Mutating a nanobody against a bacterial DUF503 protein

The target is a bacterial DUF503 domain-containing protein.

Target sequence: MVVGVLKLRFRLFGVASLKEKRKVVKGIIGRIQTHFQAAAAETDLNDLHQSAEVGVTIVGNDARLINSRLDKIVDAVEAWGLAVITESEMEIIHL

Starting nanobody, numbered sequentially along the chain: EVQLVESGGGVVQPGGSLRLSCAASGFTFRDATMYWYRQAAGIERELIASIDSNGRTQYVDSVKGRFTISRDNSENTMYLQMNSLRAEDTGLYYCAAFQRPPDFEYSRRFKPYWGQGTLVTVSS

A model of the two together, with the target as the first chain:
Amino acid sequence: MVVGVLKLRFRLFGVASLKEKRKVVKGIIGRIQTHFQAAAAETDLNDLHQSAEVGVTIVGNDARLINSRLDKIVDAVEAWGLAVITESEMEIIHL
Amino acid sequence: EVQLVESGGGVVQPGGSLRLSCAASGFTFRDATMYWYRQAAGIERELIASIDSNGRTQYVDSVKGRFTISRDNSENTMYLQMNSLRAEDTGLYYCAAFQRPPDFEYSRRFKPYWGQGTLVTVSS
Repeated sequence: MVVGVLKLRFRLFGVASLKEKRKVVKGIIGRIQTHFQAAAAETDLNDLHQSAEVGVTIVGNDARLINSRLDKIVDAVEAWGLAVITESEMEIIHL
Repeated sequence: EVQLVESGGGVVQPGGSLRLSCAASGFTFRDATMYWYRQAAGIERELIASIDSNGRTQYVDSVKGRFTISRDNSENTMYLQMNSLRAEDTGLYYCAAFQRPPDFEYSRRFKPYWGQGTLVTVSS
């Protein structure tokens, strides 16, 4: 069993409140879930309105395919332009 | 090897202008999101501007309307045009790049690559 993990950190521009931030972050998470059928959630920085951390996971049996799918998720998130990616971390775990 | 080299910093009077440059190598520049960060004494680095591969720009409120980020993909160079400079703009300016490794690895961390920084001093 192979598990792919992706952590994305964002800077949010033009966001003045936690309510506005949550709307942007939920939009990113929802698009990831819909377009890639991946699990996604906000995993840190919850109390900051200008920053967010989103975690993404996928499970499968092919590490290179999982790596390719996670790379495509990063590309899509950049292309959507809803927030600016400032850091990412990716790990492939064999169980 | 990724290299980012800032230049164009210096001493300028309030209301003056400077143009910073960031020469990049070791990655596909035209596909990367590029950033300017600023660090004043005693403060953590703050992201002040970004420009993505499609030319979309973002600015923090404190520099919006005064600073312009741009890129020249033929020269692998990013710029920051700084106008109407204020004393609070004094600091060390870093360029950064978000870049993914070209090959699969067991564990990958895509933190920004950083330049050495160029010093901007705004004083009368």

All structures and binding effects described here are computed, not measured.

What does Q58→F do in the nanobody's CDR2, when the starting design has no reliably modelled position on the target?

Prediction: Computed affinity is lower. Without a dependable structure, no contact can explain why, and the starting design remains the current lead.

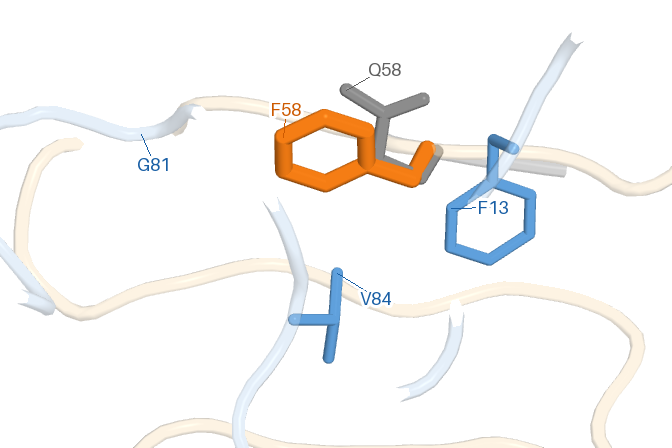
Q58→F with target F13, G81 and V84, showing the old side chain in gray, the new in orange and target residues in blue. Dashes in these pictures mark polar contacts in a single prediction; only those that persist from model to model count as bonds in the text.

What about Y35→R + F104→Y, which changes aromatic residues in CDR1 and CDR3 whose partners are unknown?

Prediction: The pair is predicted to be harmful and is dropped. The nanobody's placement stays uncertain.

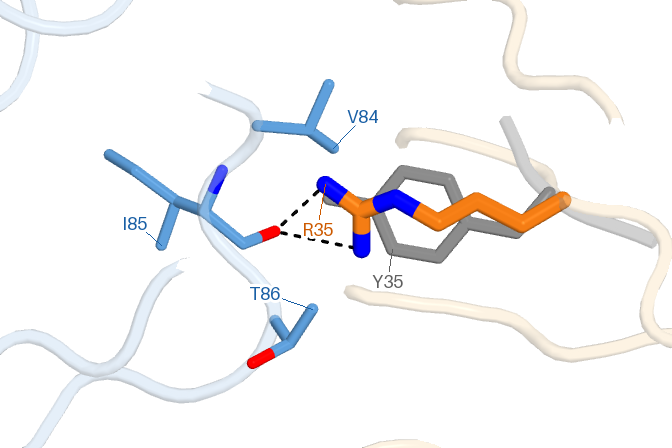
Y35→R beside target V84, I85 and T86.

How does R108→K + F110→D fare in CDR3, again with no contacts to go on?

Prediction: Expected affinity is about the same. This mutant also finds no settled position and is not kept.

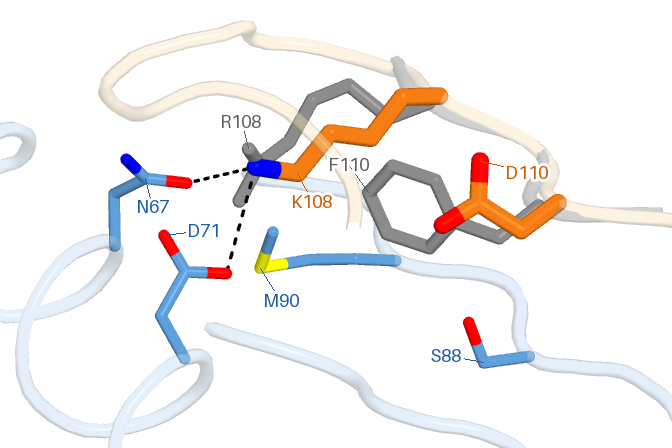
R108→K + F110→D with target N67, D71, S88 and M90.

And R56→Y + K111→R, replacing basic residues in CDR2 and CDR3 of the same unplaced nanobody?

Prediction: Modelled affinity is lower, for no visible structural reason. The starting design stays.

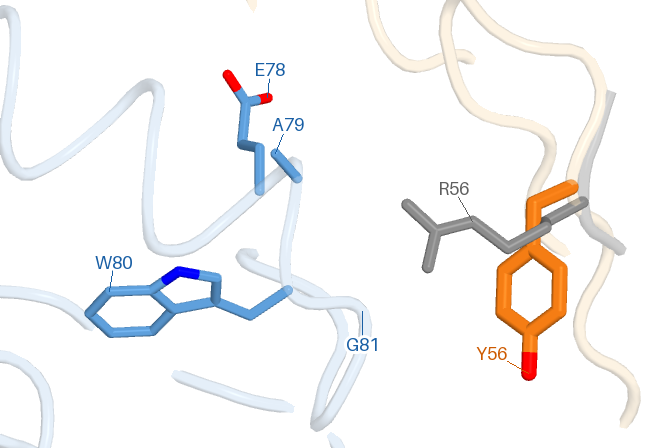
R56→Y near target E78, A79, W80 and G81.

What follows from F98→L + P102→R, which removes a ring and a proline from CDR3, neither with known partners?

Prediction: The modelled interface improves greatly, making this the current lead. The nanobody now has a defined position, with L98 against target I85 and T86, while R102 touches target D71 and forms a salt bridge with D75. Leucine may fit the target's strand better, and arginine may complement its acidic helix, but their contributions cannot be separated.

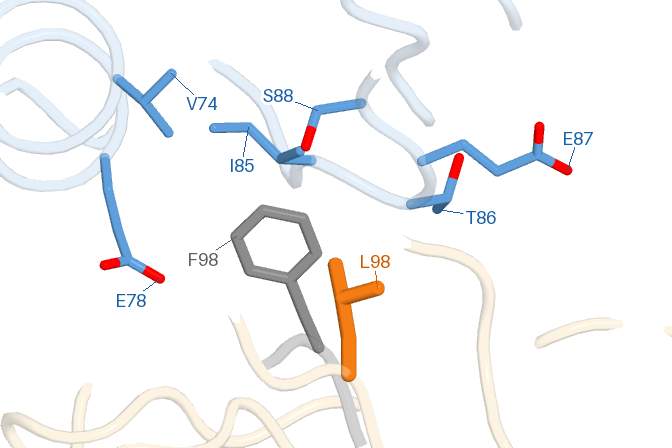
F98→L among target V74, E78, I85, T86, E87 and S88.

What does Q58→F do now that the glutamine lies against target F13 and V84?

Prediction: This time it is predicted to be harmless, though it brings no gain and is not kept. Phenylalanine retains both neighbours and reaches target G81, so additional contact need not mean a better design.

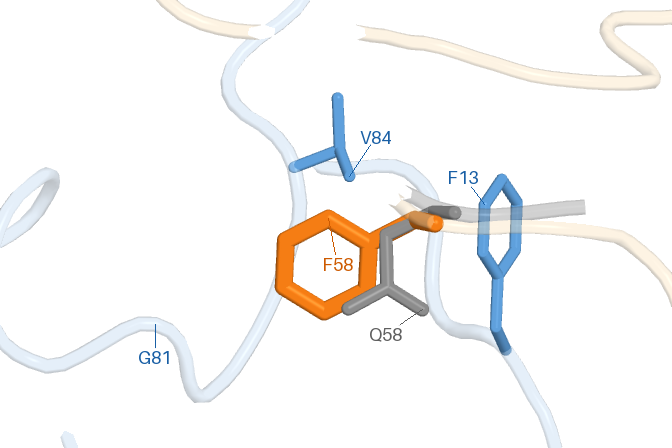
Q58→F beside target F13, G81 and V84.

The nanobody's R102 meets target D71 and D75, and its F110 hydrogen-bonds to target S88, backbone to backbone. What happens with R102→P + F110→N?

Prediction: Computed affinity is far lower, and the current lead stands. N110 keeps the backbone bond, but P102 makes no lasting contact. The nanobody's R100, Y106 and S107 also lose polar links to target E78, H94 and E91, respectively. Proline may both remove a useful charge and distort the loop, although N110 could share the blame.

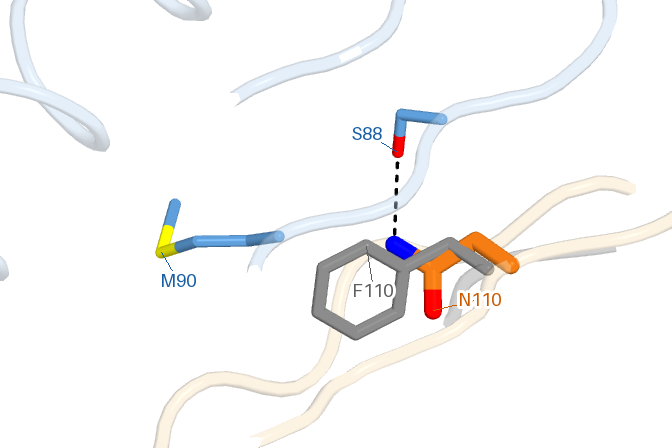
F110→N with target S88 and M90.

In CDR3, D103 only grazes target N67. What comes of removing its side chain with D103→G?

Prediction: The mutation is predicted to be helpful and joins the current lead. The glycine backbone hydrogen-bonds to target N67. Added flexibility may permit that bond, and shedding a negative charge near an acidic helix may also help.

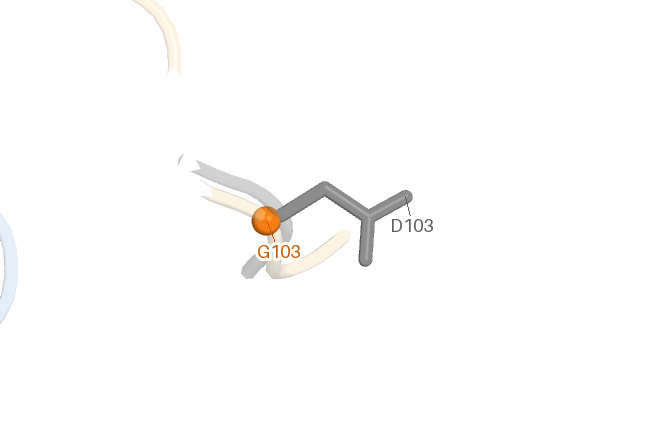
D103→G, with no target residue near enough to draw.

The nanobody's F104 rests on target A63, R64 and N67, while its F110 pairs with the backbone of target S88. How does F104→L + F110→G turn out?

Prediction: The modelled interface deteriorates sharply, and the mutant is discarded. L104 reaches only target R64, while G110 keeps its backbone bond. Reduced coverage of the helix, an overly flexible loop, or both could be responsible.

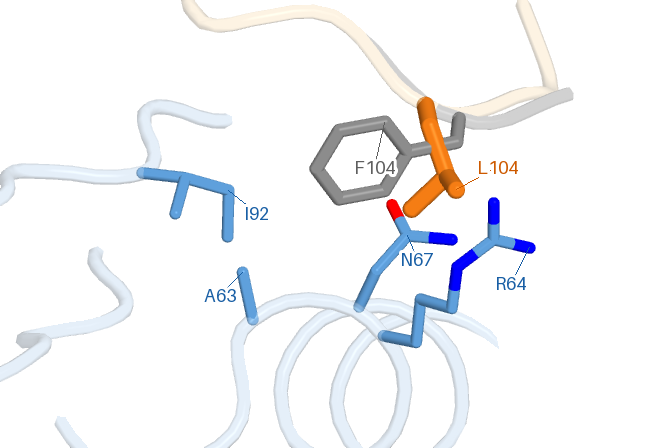
F104→L with target A63, R64, N67 and I92.

What about D52→R + F104→V, replacing that same ring along with a CDR2 aspartate that brushes target E78?

Prediction: Expected affinity is much lower, so neither mutation stays. R52 hydrogen-bonds to the backbone of target E78 and A83, but V104 misses target N67. Both mutants that shrink F104 also lose the bond from nanobody Y106 to target H94, suggesting that the ring supports this region, though neither tests it alone.

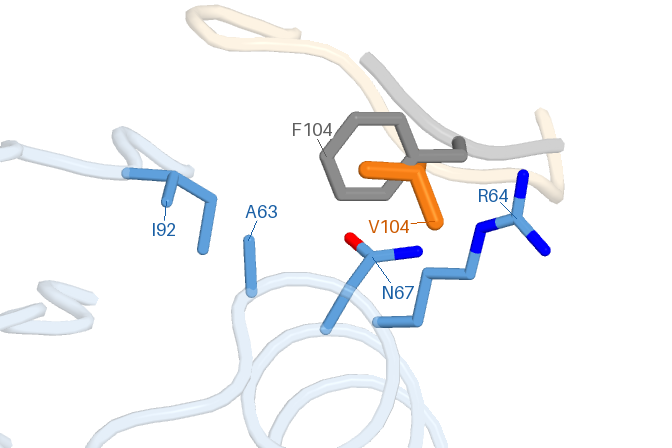
F104→V with target A63, R64, N67 and I92.

In CDR3, E105 makes only glancing contact with target N67 and I92. Does E105→S matter?

Prediction: It is predicted to be harmful and is set aside. The serine backbone gains a hydrogen bond to target N67, while the nanobody's R108 loses its own bond to that residue. The exchange may be a poor one.

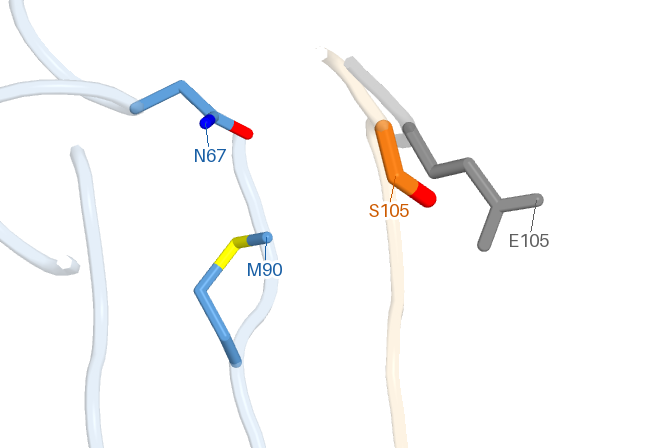
E105→S near target N67 and M90.

The nanobody's Q58 touches target F13 and V84, and its R109 forms a salt bridge with target E89. Where does Q58→Y + R109→I take us?

Prediction: Modelled affinity is essentially unchanged, and the current lead stays. Y58 keeps its neighbours and bonds to the backbone of target G81, while I109 touches target E89 without the charge pairing. Elsewhere, nanobody S53 gains hydrogen bonds to target E78, and nanobody R102 lets go of target D71 and D75. Gains and losses may cancel.

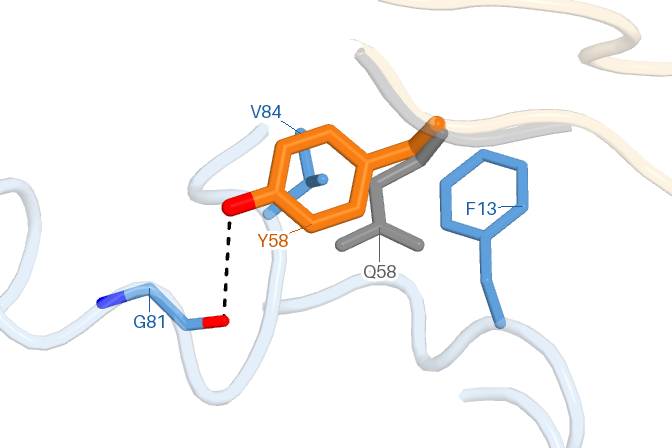
Q58→Y with target F13, G81 and V84.

In CDR3, R108 hydrogen-bonds to target N67, forms a salt bridge with D71, and meets M90 through both packing and backbone pairing. What does R108→I do?

Prediction: This is predicted to be very harmful, and arginine stays. Of those contacts, only the backbone bond to target M90 survives. A short, uncharged, branched side chain probably cannot link the target's strand and helix as arginine does.

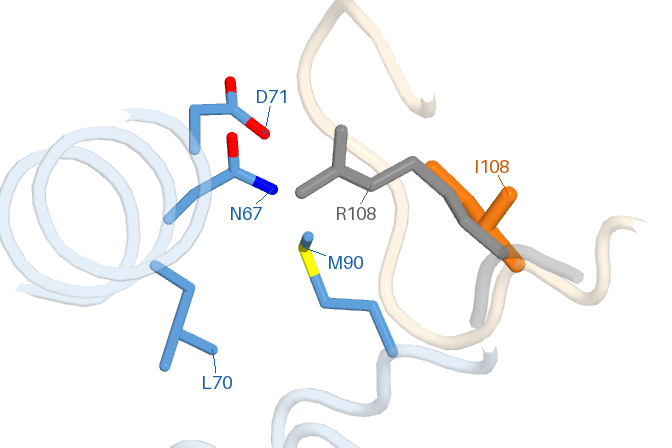
R108→I among target N67, L70, D71 and M90.

The nanobody's Y35 lies against target V84 and T86 and bonds to the I85 backbone, while its L98 covers target I85 and T86. What is the effect of Y35→N + L98→N?

Prediction: The modelled interface deteriorates, and the pair is dropped. N35 scarcely reaches target V84, and N98 trades its packing for a hydrogen bond to the backbone of target I85. That bond apparently cannot replace the lost nonpolar contact.

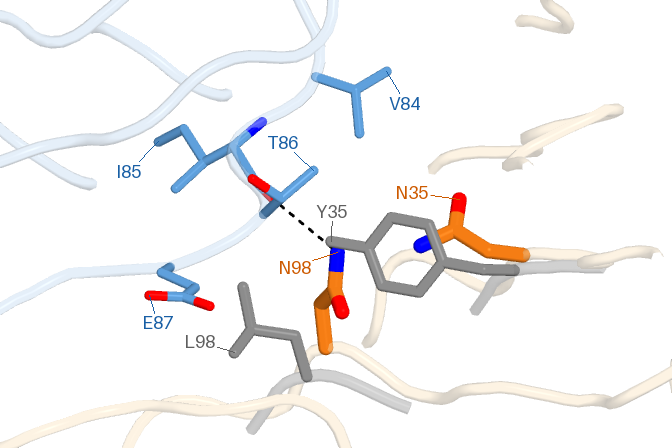
Y35→N + L98→N with target V84, I85, T86 and E87.

And L98→N alone, changing the residue over target I85 and T86 while leaving the tyrosine?

Prediction: Computed affinity is far lower than that of the current lead, which keeps its leucine. N98 only skims those residues, and nanobody Y35 loses contact with target T86, suggesting that this patch needs hydrophobic packing. The contacts do not clearly explain why the double mutant suffers less.

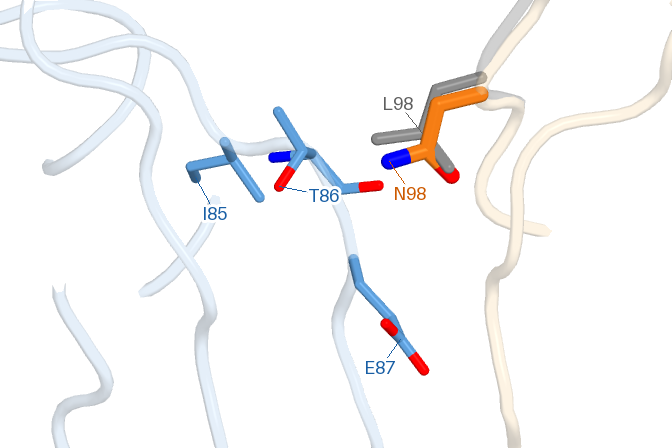
L98→N beside target I85, T86 and E87.

In CDR2, S53 lightly touches target E78, and in CDR3, F110 pairs with the backbone of target S88. What does S53→R + F110→V bring?

Prediction: Expected affinity is higher, and this mutant becomes the current lead. R53 lies along target E78 and forms a salt bridge with it, while V110 preserves the backbone bond. Nanobody G103 loses its bond to target N67. The new charge pair is a plausible source of the gain, but valine's preference for strands could contribute too.

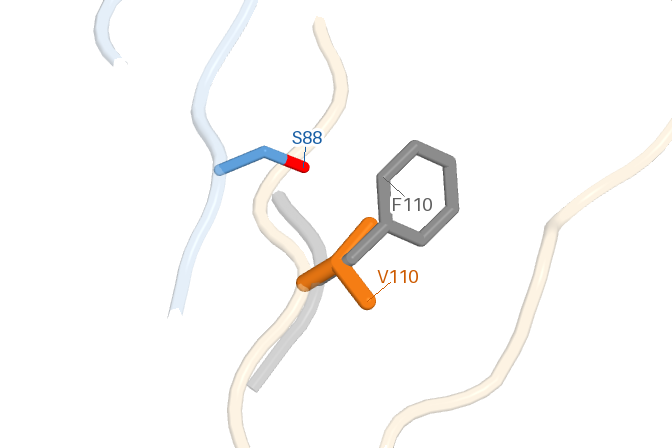
F110→V beside target S88.

The best design overall carries S53→R + F98→L + P102→R + D103→G + F110→V. Its interface is modelled with confidence, and its predicted affinity is far higher than at the start.

Final sequence: EVQLVESGGGVVQPGGSLRLSCAASGFTFRDATMYWYRQAAGIERELIASIDRNGRTQYVDSVKGRFTISRDNSENTMYLQMNSLRAEDTGLYYCAALQRPRGFEYSRRVKPYWGQGTLVTVSS

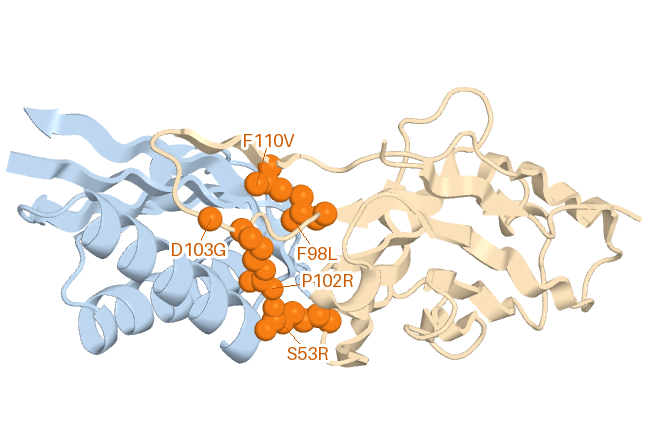
The final complex, with the target pale blue, the nanobody pale orange and side chains that differ from the start as orange spheres.

What, then, does this target want from a binder? The predictions favor a CDR3 that runs alongside the target's strand, with the backbones of nanobody residues 106, 108 and 110 bonding to target I92, M90 and S88. They favor leucine at nanobody position 98 over target I85 and T86 and, less certainly, a large ring at 104 against the helix bearing target A63, R64 and N67. Nanobody position 58, beside target F13, tolerates glutamine or an aromatic residue once the interface is established.

The predictions also favor long, positive side chains facing the target's acids. The clearest case is nanobody R108 at target D71. Nanobody R53 meets target E78, and R100 meets target D75 and E78, although its D75 bridge appears in poorer mutants too. Arginine is preferred over proline at 102 only on the evidence of paired mutations.

The changes to avoid, by these predictions, are a small polar residue at 98, a short hydrophobic one at 108, serine at 105 and probably a smaller side chain at 104. A new hydrogen bond is no assurance of higher predicted affinity when it comes at the cost of existing contacts.